The target was the viral protein Gp15.

Target sequence: MSKSPFKLNPAPTFPATVMVPIAGQDKPVPLDVVFRHYPVDEYQRNMADTYEALQDPDKDAYDVMAESLLYLLADWRVDGGDPLNKENALLLVKNFPRAYGEITKEYTTTLQCLREKN

Starting binder sequence: LELEINIERLEKLSPERLEVAAEFYFIAVLFNGEDVGEILEEFKELFKKNGIDSDDTFDPIFDYLKEKKERE

Every structure and every change in binding described here came from computation, not from measurement.

## Candidate 1

With L1T, R9D and A21W included, the binder was predicted to fall far short of the starting design, the first incumbent. Binder L1 had rested on target Q44 and R45, A21 on target L54, and R9 had formed salt bridges with target E52 and D56. The candidate could not be placed reliably on Gp15. An aspartate facing acidic residues might be repelled, and tryptophan might crowd the alanine's space, but neither effect was isolated.

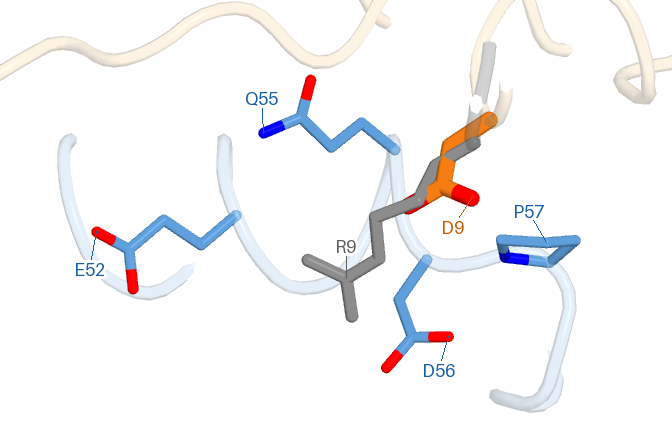
Binder R9D near target E52, Q55, D56 and P57, with the old side chain gray, the new one orange and the target's residues blue. Dashes in these pictures mark polar contacts in a single prediction; some don't hold up in repeat predictions, and the text doesn't count them.

## Candidate 2

The binder was altered by I5L, R9Q and L13E, and its predicted grip loosened sharply. Binder I5 had only grazed the target, while R9 and L13 both lay against target P57. No dependable complex emerged. Removing a positive charge and adding a negative one near target E52 and D56 may have been costly in combination.

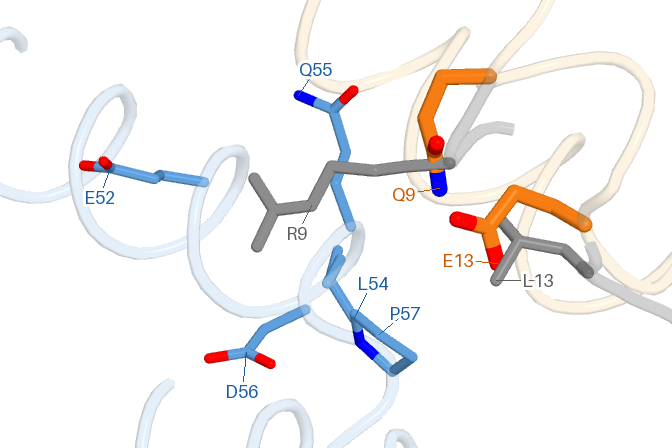
Binder R9Q and L13E near target E52, Q55, D56 and P57.

## Candidate 3

Next came Y25N with P60E, and computed affinity dropped far below the incumbent's. Binder Y25 had leaned on target Y51, whereas P60, in helix 4, had no lasting contact. The candidate's position on the target was uncertain, so contacts could not show which substitution mattered.

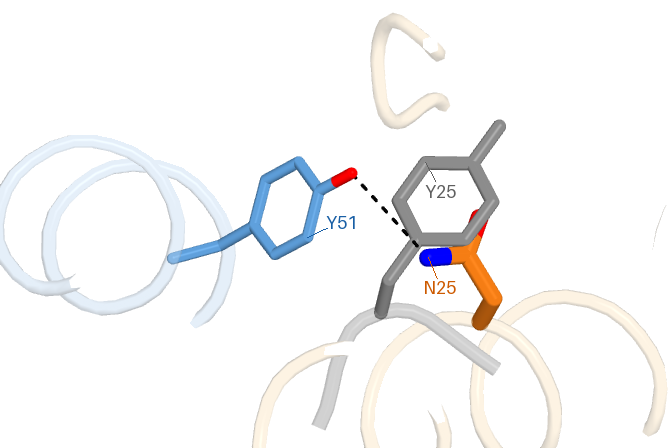
Binder Y25N beside target Y51.

## Candidate 4

The V20L, I27L variant was expected to bind more avidly than the incumbent. Both positions lay in helix 2. Binder V20 had touched target L54, and the longer leucine also reached M65, plausibly covering more hydrophobic surface. Binder L27 kept the isoleucine's partners, target T104, K105 and T108. Elsewhere, binder R17 gained a hydrogen bond to the backbone of target A53, and R9 lost its salt bridge to target D56. Both substitutions were carried forward.

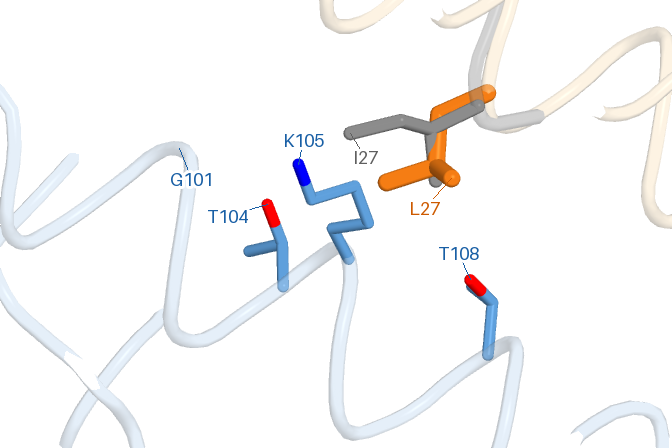
Binder I27L among target G101, T104, K105 and T108.

## Candidate 5

This candidate carried L3R, I5V and F31P; its predicted affinity decreased. Binder F31 had nestled among target V40, Y43, Q44, M47, T108, L111 and Q112, and proline held none of these contacts. Binder R3 lost the leucine's contact with target A48, V5 remained peripheral, and the binder shifted on the target. Losing the aromatic ring seemed the likeliest cause, especially since proline also disturbs helices.

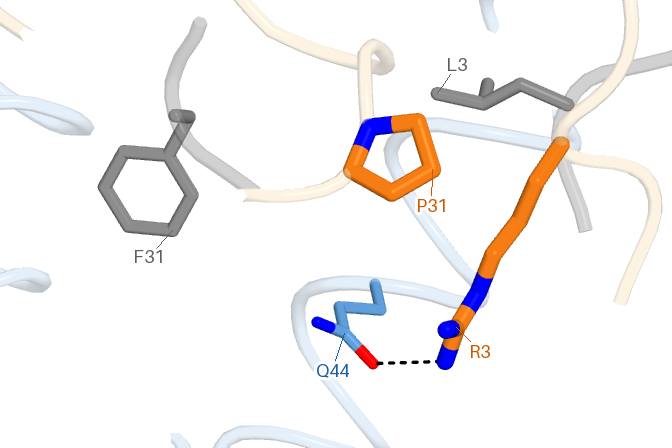
Binder F31P and L3R near target Q44, with the old binder laid onto the new pose.

## Candidate 6

Once E4Y, R17A and E70D were included, the binder was predicted to underperform the incumbent badly. Binder R17 had hydrogen-bonded to the backbone of target A53, L54, D56 and K59, where a helix gives way to a loop. Binder E4 had made a main-chain hydrogen bond with target Q55, and E70 had only skimmed K117. No credible binding mode was found. Arginine suits the exposed carbonyls at a helix end, and alanine cannot replace those bonds, which probably contributed.

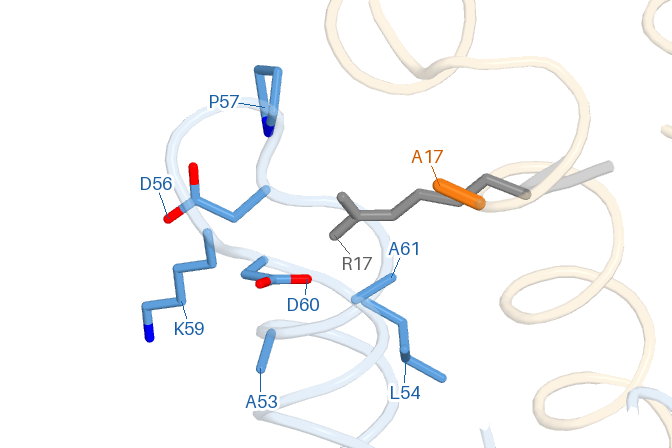
Binder R17A near target A53, L54, D56 and K59.

## Candidate 7

N6E, L20V and N32S were introduced together, and the modelled grip weakened greatly. Binder N32 had hydrogen-bonded to target Q44, which the shorter serine scarcely reached. Binder E6 lost the main-chain bond to target Q55, as did nearby E4. Binder V20 still touched target L54 and M65 and added Y100, so the lost polar contacts offered a better explanation than the return to valine.

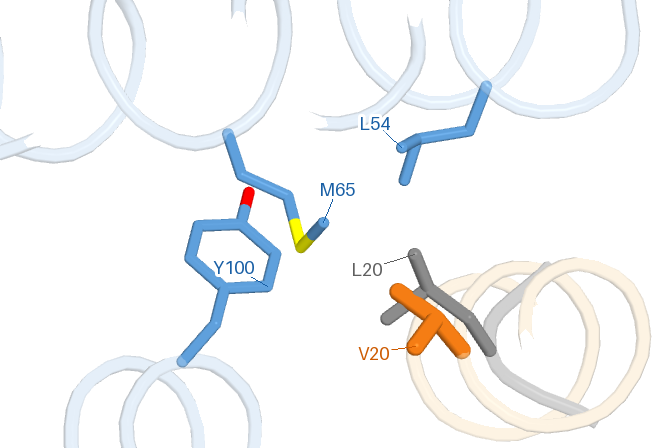
Binder L20V among target L54, M65 and Y100.

## Candidate 8

With F24V, Y25N and A28F, computed affinity rose above the incumbent's. Binder F24 had spread across target M47, T50, Y51, L54, Y100 and T104, and valine retained only M47 and Y51. One helical turn along, F28 added target Q44 to the alanine's contact with M47. Binder N25 stayed against target Y51 and now hydrogen-bonded to it, while the main-chain bond of binder E4 moved from target Q55 to Y51.

Relocating the aromatic bulk may have seated helix 2 better. Y25N had also appeared in candidate 3, so its value could not be judged apart from its companions. All three substitutions were kept.

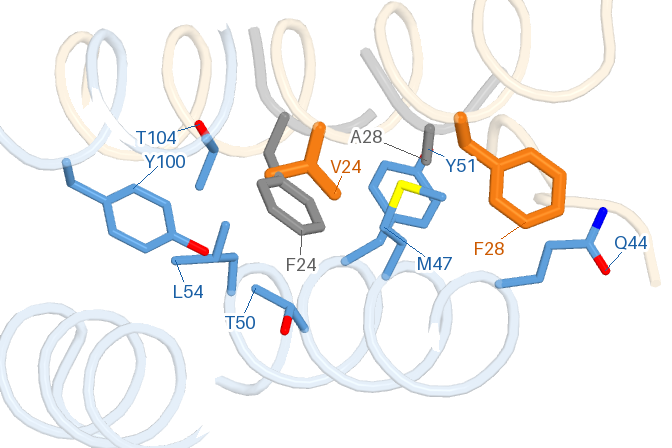
Binder F24V and A28F near target Q44, M47, Y51 and L54.

## Candidate 9

The variant with R9V, E23H and D56K was predicted to bind more tightly than the incumbent. Binder V9 gave up the arginine's salt bridge to target E52 and its bond to the Q55 backbone, but still rested on Q55. Binder H23 traded a salt bridge with target R98 for packing against Y100 and G101 and a hydrogen bond to T104. Binder position 56 stayed clear of the target, while P60 gained contacts with target G101 and E102.

The salt bridges were evidently dispensable here, perhaps because exposed ion pairs compete with water and can contribute less than close packing. This candidate became the incumbent.

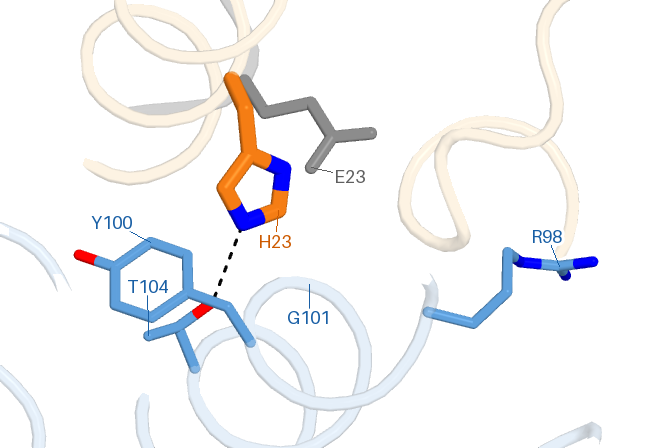
Binder E23H near target R98, Y100, G101 and T104.

## Candidate 10

The substitutions were N32Q and R71A; predicted affinity declined. Binder N32 had hydrogen-bonded to target Q44, but glutamine only brushed it. Binder position 71 had no stable contact before or after, which pointed toward N32Q. An extra methylene can carry the same amide out of bonding position.

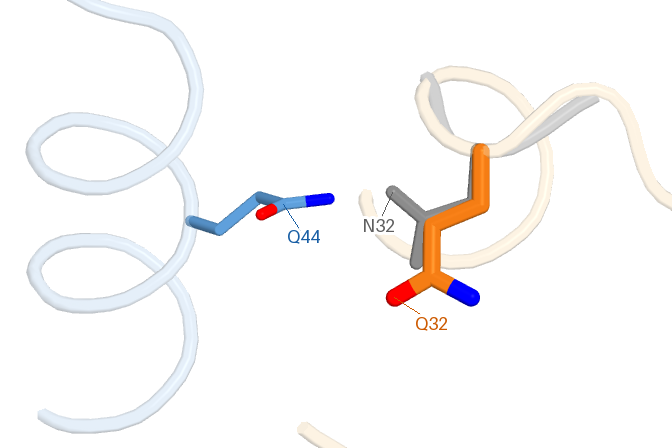
Binder N32Q beside target Q44.

## Candidate 11

With R17K, N32Q and K68V in place, the binder was expected to trail the incumbent. Binder K17 preserved the backbone bonds to target L54, D56 and K59 but missed A53, consistent with lysine's smaller hydrogen-bonding group. Binder Q32 again failed to bond with target Q44, and position 68 remained outside the interface. Because N32Q was present, the cost of lysine itself was unclear.

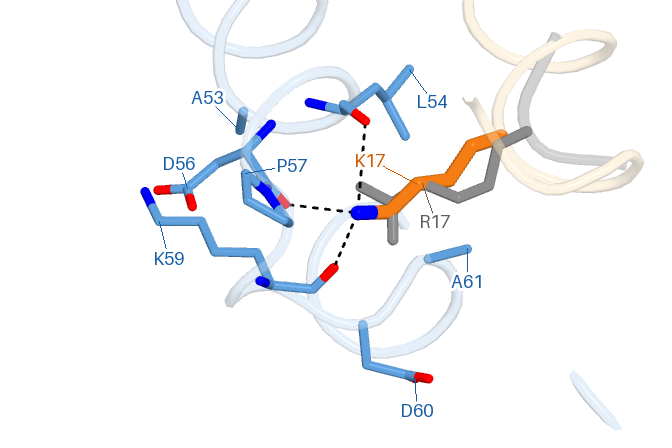
Binder R17K near target A53, L54, D56 and K59.

## Candidate 12

The binder received L13V, F28W and L30S, and its computed hold slackened considerably. Binder V13 largely withdrew from target Q55, and S30 lost the main-chain hydrogen bond that L30 had made with target Q112. Binder W28 met the same target residues as phenylalanine, Q44 and M47, yet R17 and V24 lost contacts farther along the helix. The larger ring and the smaller side chains may together have unsettled the fit.

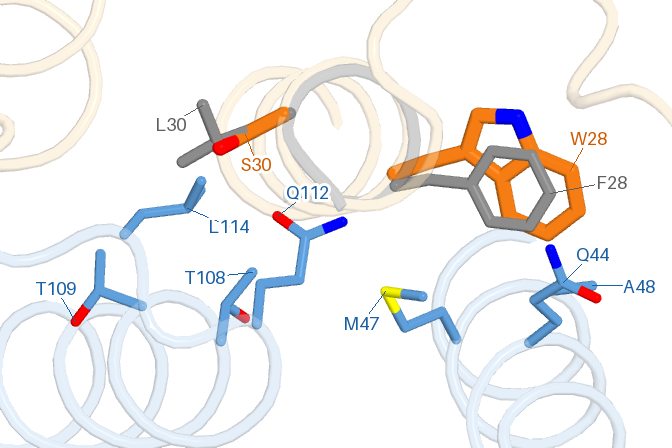
Binder F28W and L30S near target Q44, M47, T108 and Q112.

## Candidate 13

For L27F, F28V and G33Q, predicted affinity was much lower than the incumbent's. Binder L27 had sat on target T104 and T108, F28 on Q44 and M47, and G33 at the fringe near Q112. The complex could not be modelled with confidence. Enlarging one side chain while shrinking its neighbor may have spoiled the match between surfaces, and replacing a loop glycine may have added strain.

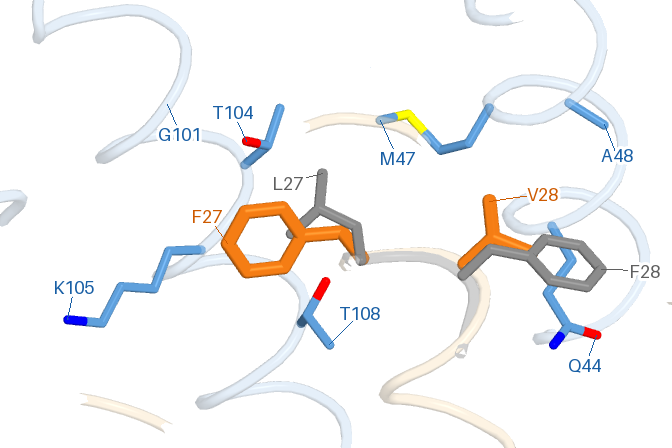
Binder L27F and F28V near target Q44, M47, T104 and T108.

## Candidate 14

The L1N, L27K, F28Y variant was expected to bind far less avidly than the incumbent. Binder N1 lost the leucine's contact with target Q44, while Y28 kept the phenylalanine's partners. Binder K27 hydrogen-bonded to target T104 but left T108 and lay against K105, and binder H23 and P60 shed contacts nearby. A positive charge beside a target lysine plausibly outweighed the new bond.

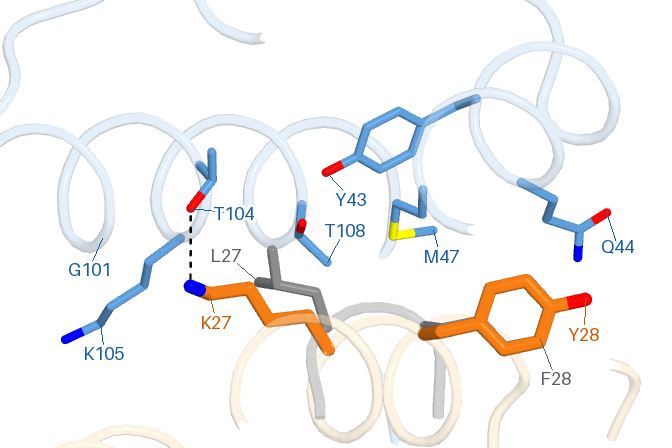
Binder L27K and F28Y near target Q44, M47, T104, K105 and T108.

## Candidate 15

This variant combined L1I, L13P and N32T; modelled affinity fell steeply. Binder L1 and N32 had both engaged target Q44, and L13 had rested on Q55. No trustworthy placement resulted. Proline could have reshaped the loop leading into helix 2, and threonine might not reproduce the asparagine's hydrogen bond, but their effects were not separable.

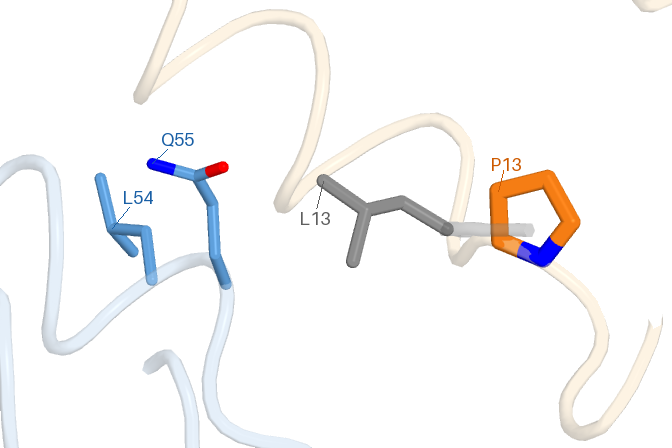
Binder L13P near target L54 and Q55, with the variant laid onto the earlier design's pose.

## Candidate 16

Carrying E4W, R17W and N25F, the binder was predicted to lag far behind the incumbent. Binder E4 and N25 had hydrogen-bonded to target Y51, and R17 to the target backbone around L54. The candidate found no convincing position on Gp15. Bulky aromatics probably could not stand in for this polar network, least of all for the arginine.

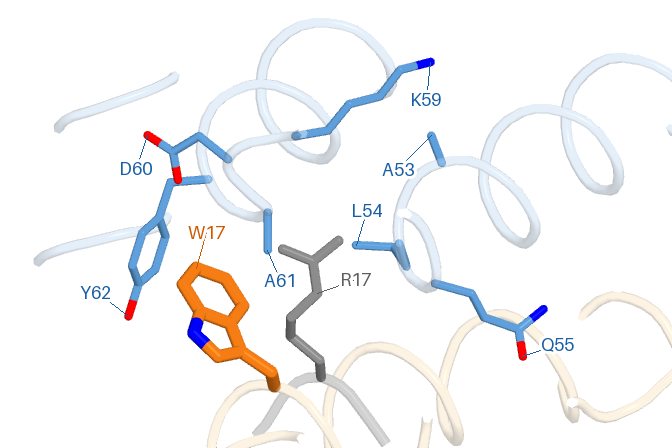
Binder R17W near target A53, L54, K59 and A61.

## Candidate 17

F26L and P60E were applied, and the predicted grip loosened. Binder position 26 made no persistent contact either way. Binder P60 had packed against target G101, E102 and K105. Glutamate kept K105 and formed a salt bridge with target R98, but lost the other packing and sat close to the like-charged E102. That exchange probably outweighed the ion pair, although F26L might have affected the binder's own fold.

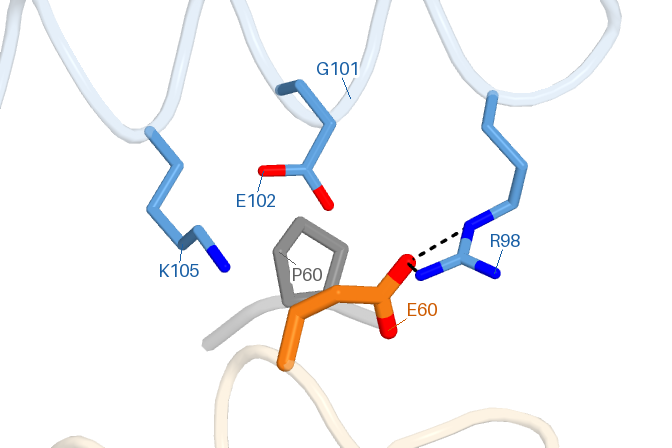
Binder P60E among target R98, G101, E102 and K105.

## Candidate 18

With L3Y, L30M and F43M, computed affinity was greatly reduced. Binder L3 had lain on target A48 and Y51, L30 had made its main-chain bond with target Q112, and F43, in helix 3, had only grazed target Y51. The modelled arrangement was too uncertain to interpret, and the old contacts did not explain so large a loss.

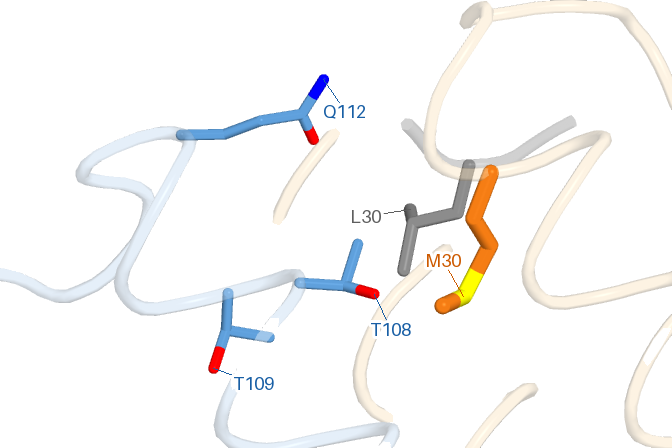
Binder L30M near target T108, T109 and Q112.

## Candidate 19

The R17K, V24I, L30V variant was predicted to bind less well than the incumbent. Binder K17 again missed the backbone of target A53, and I24 merely kept the valine's contacts with target M47, T50 and Y51. Binder V30 lost the main-chain bond to target Q112, as serine had, suggesting that leucine helped position the backbone there. Binder L20 gained some packing, but L10 and L13 left target Q55, and E16 lost its bond to target Y62.

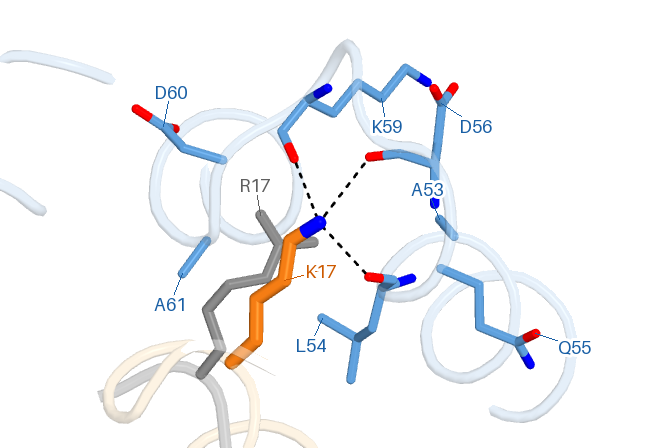
Binder R17K near target A53, L54, D56, K59 and D60.

## The resulting design

The best design was candidate 9, which carried R9V, V20L, E23H, F24V, Y25N, I27L, A28F and D56K. It was predicted to bind far better than the starting design, and its interface was modelled with confidence.

Final binder sequence: LELEINIEVLEKLSPERLELAAHVNFLFVLFNGEDVGEILEEFKELFKKNGIDSDKTFDPIFDYLKEKKERE

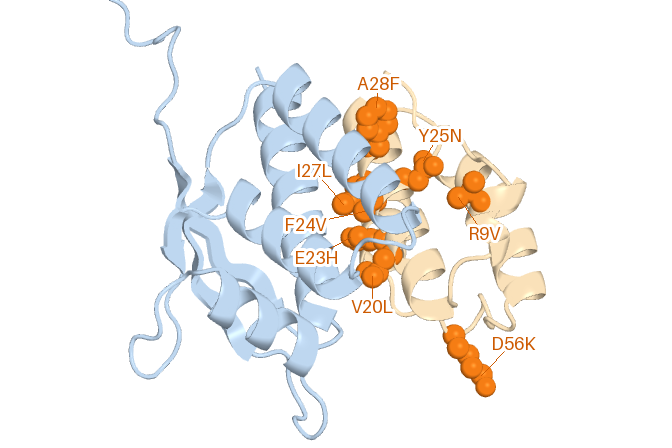
The final complex, with the target pale blue, the binder pale orange and the side chains that differ from the start as orange spheres.

## What the predictions favored

Binder helix 2 carried most of the interface. Because substitutions always came in groups, the preferences at single positions remained inferences. At one end, the predictions favored arginine at binder position 17, bonding to the backbone of target A53, L54, D56 and K59. At the other, they favored phenylalanine at 31, nestled among target Y43, M47, L111 and their neighbors, with leucine at 30 and asparagine at 32 supporting hydrogen bonds to target Q112 and Q44.

Between these ends, the favored binder had leucine at 20 against target L54 and M65, and an uncharged aliphatic side chain at 27 against target T104 and T108. A small valine at 24 went with phenylalanine at 28, both on target M47. Compact polar side chains served at the edges, with binder H23 bonding to target T104 and N25 to target Y51. Outside helix 2, binder L13 rested on target Q55 and P60 on target G101, E102 and K105.

Overall, the predictions favored close packing and well-placed hydrogen bonds over salt bridges. They argued against replacing binder R17, F31 or N32, even conservatively at 17 and 32, against tryptophan at the interface sites tried, and against placing like charges beside target K105 or E102.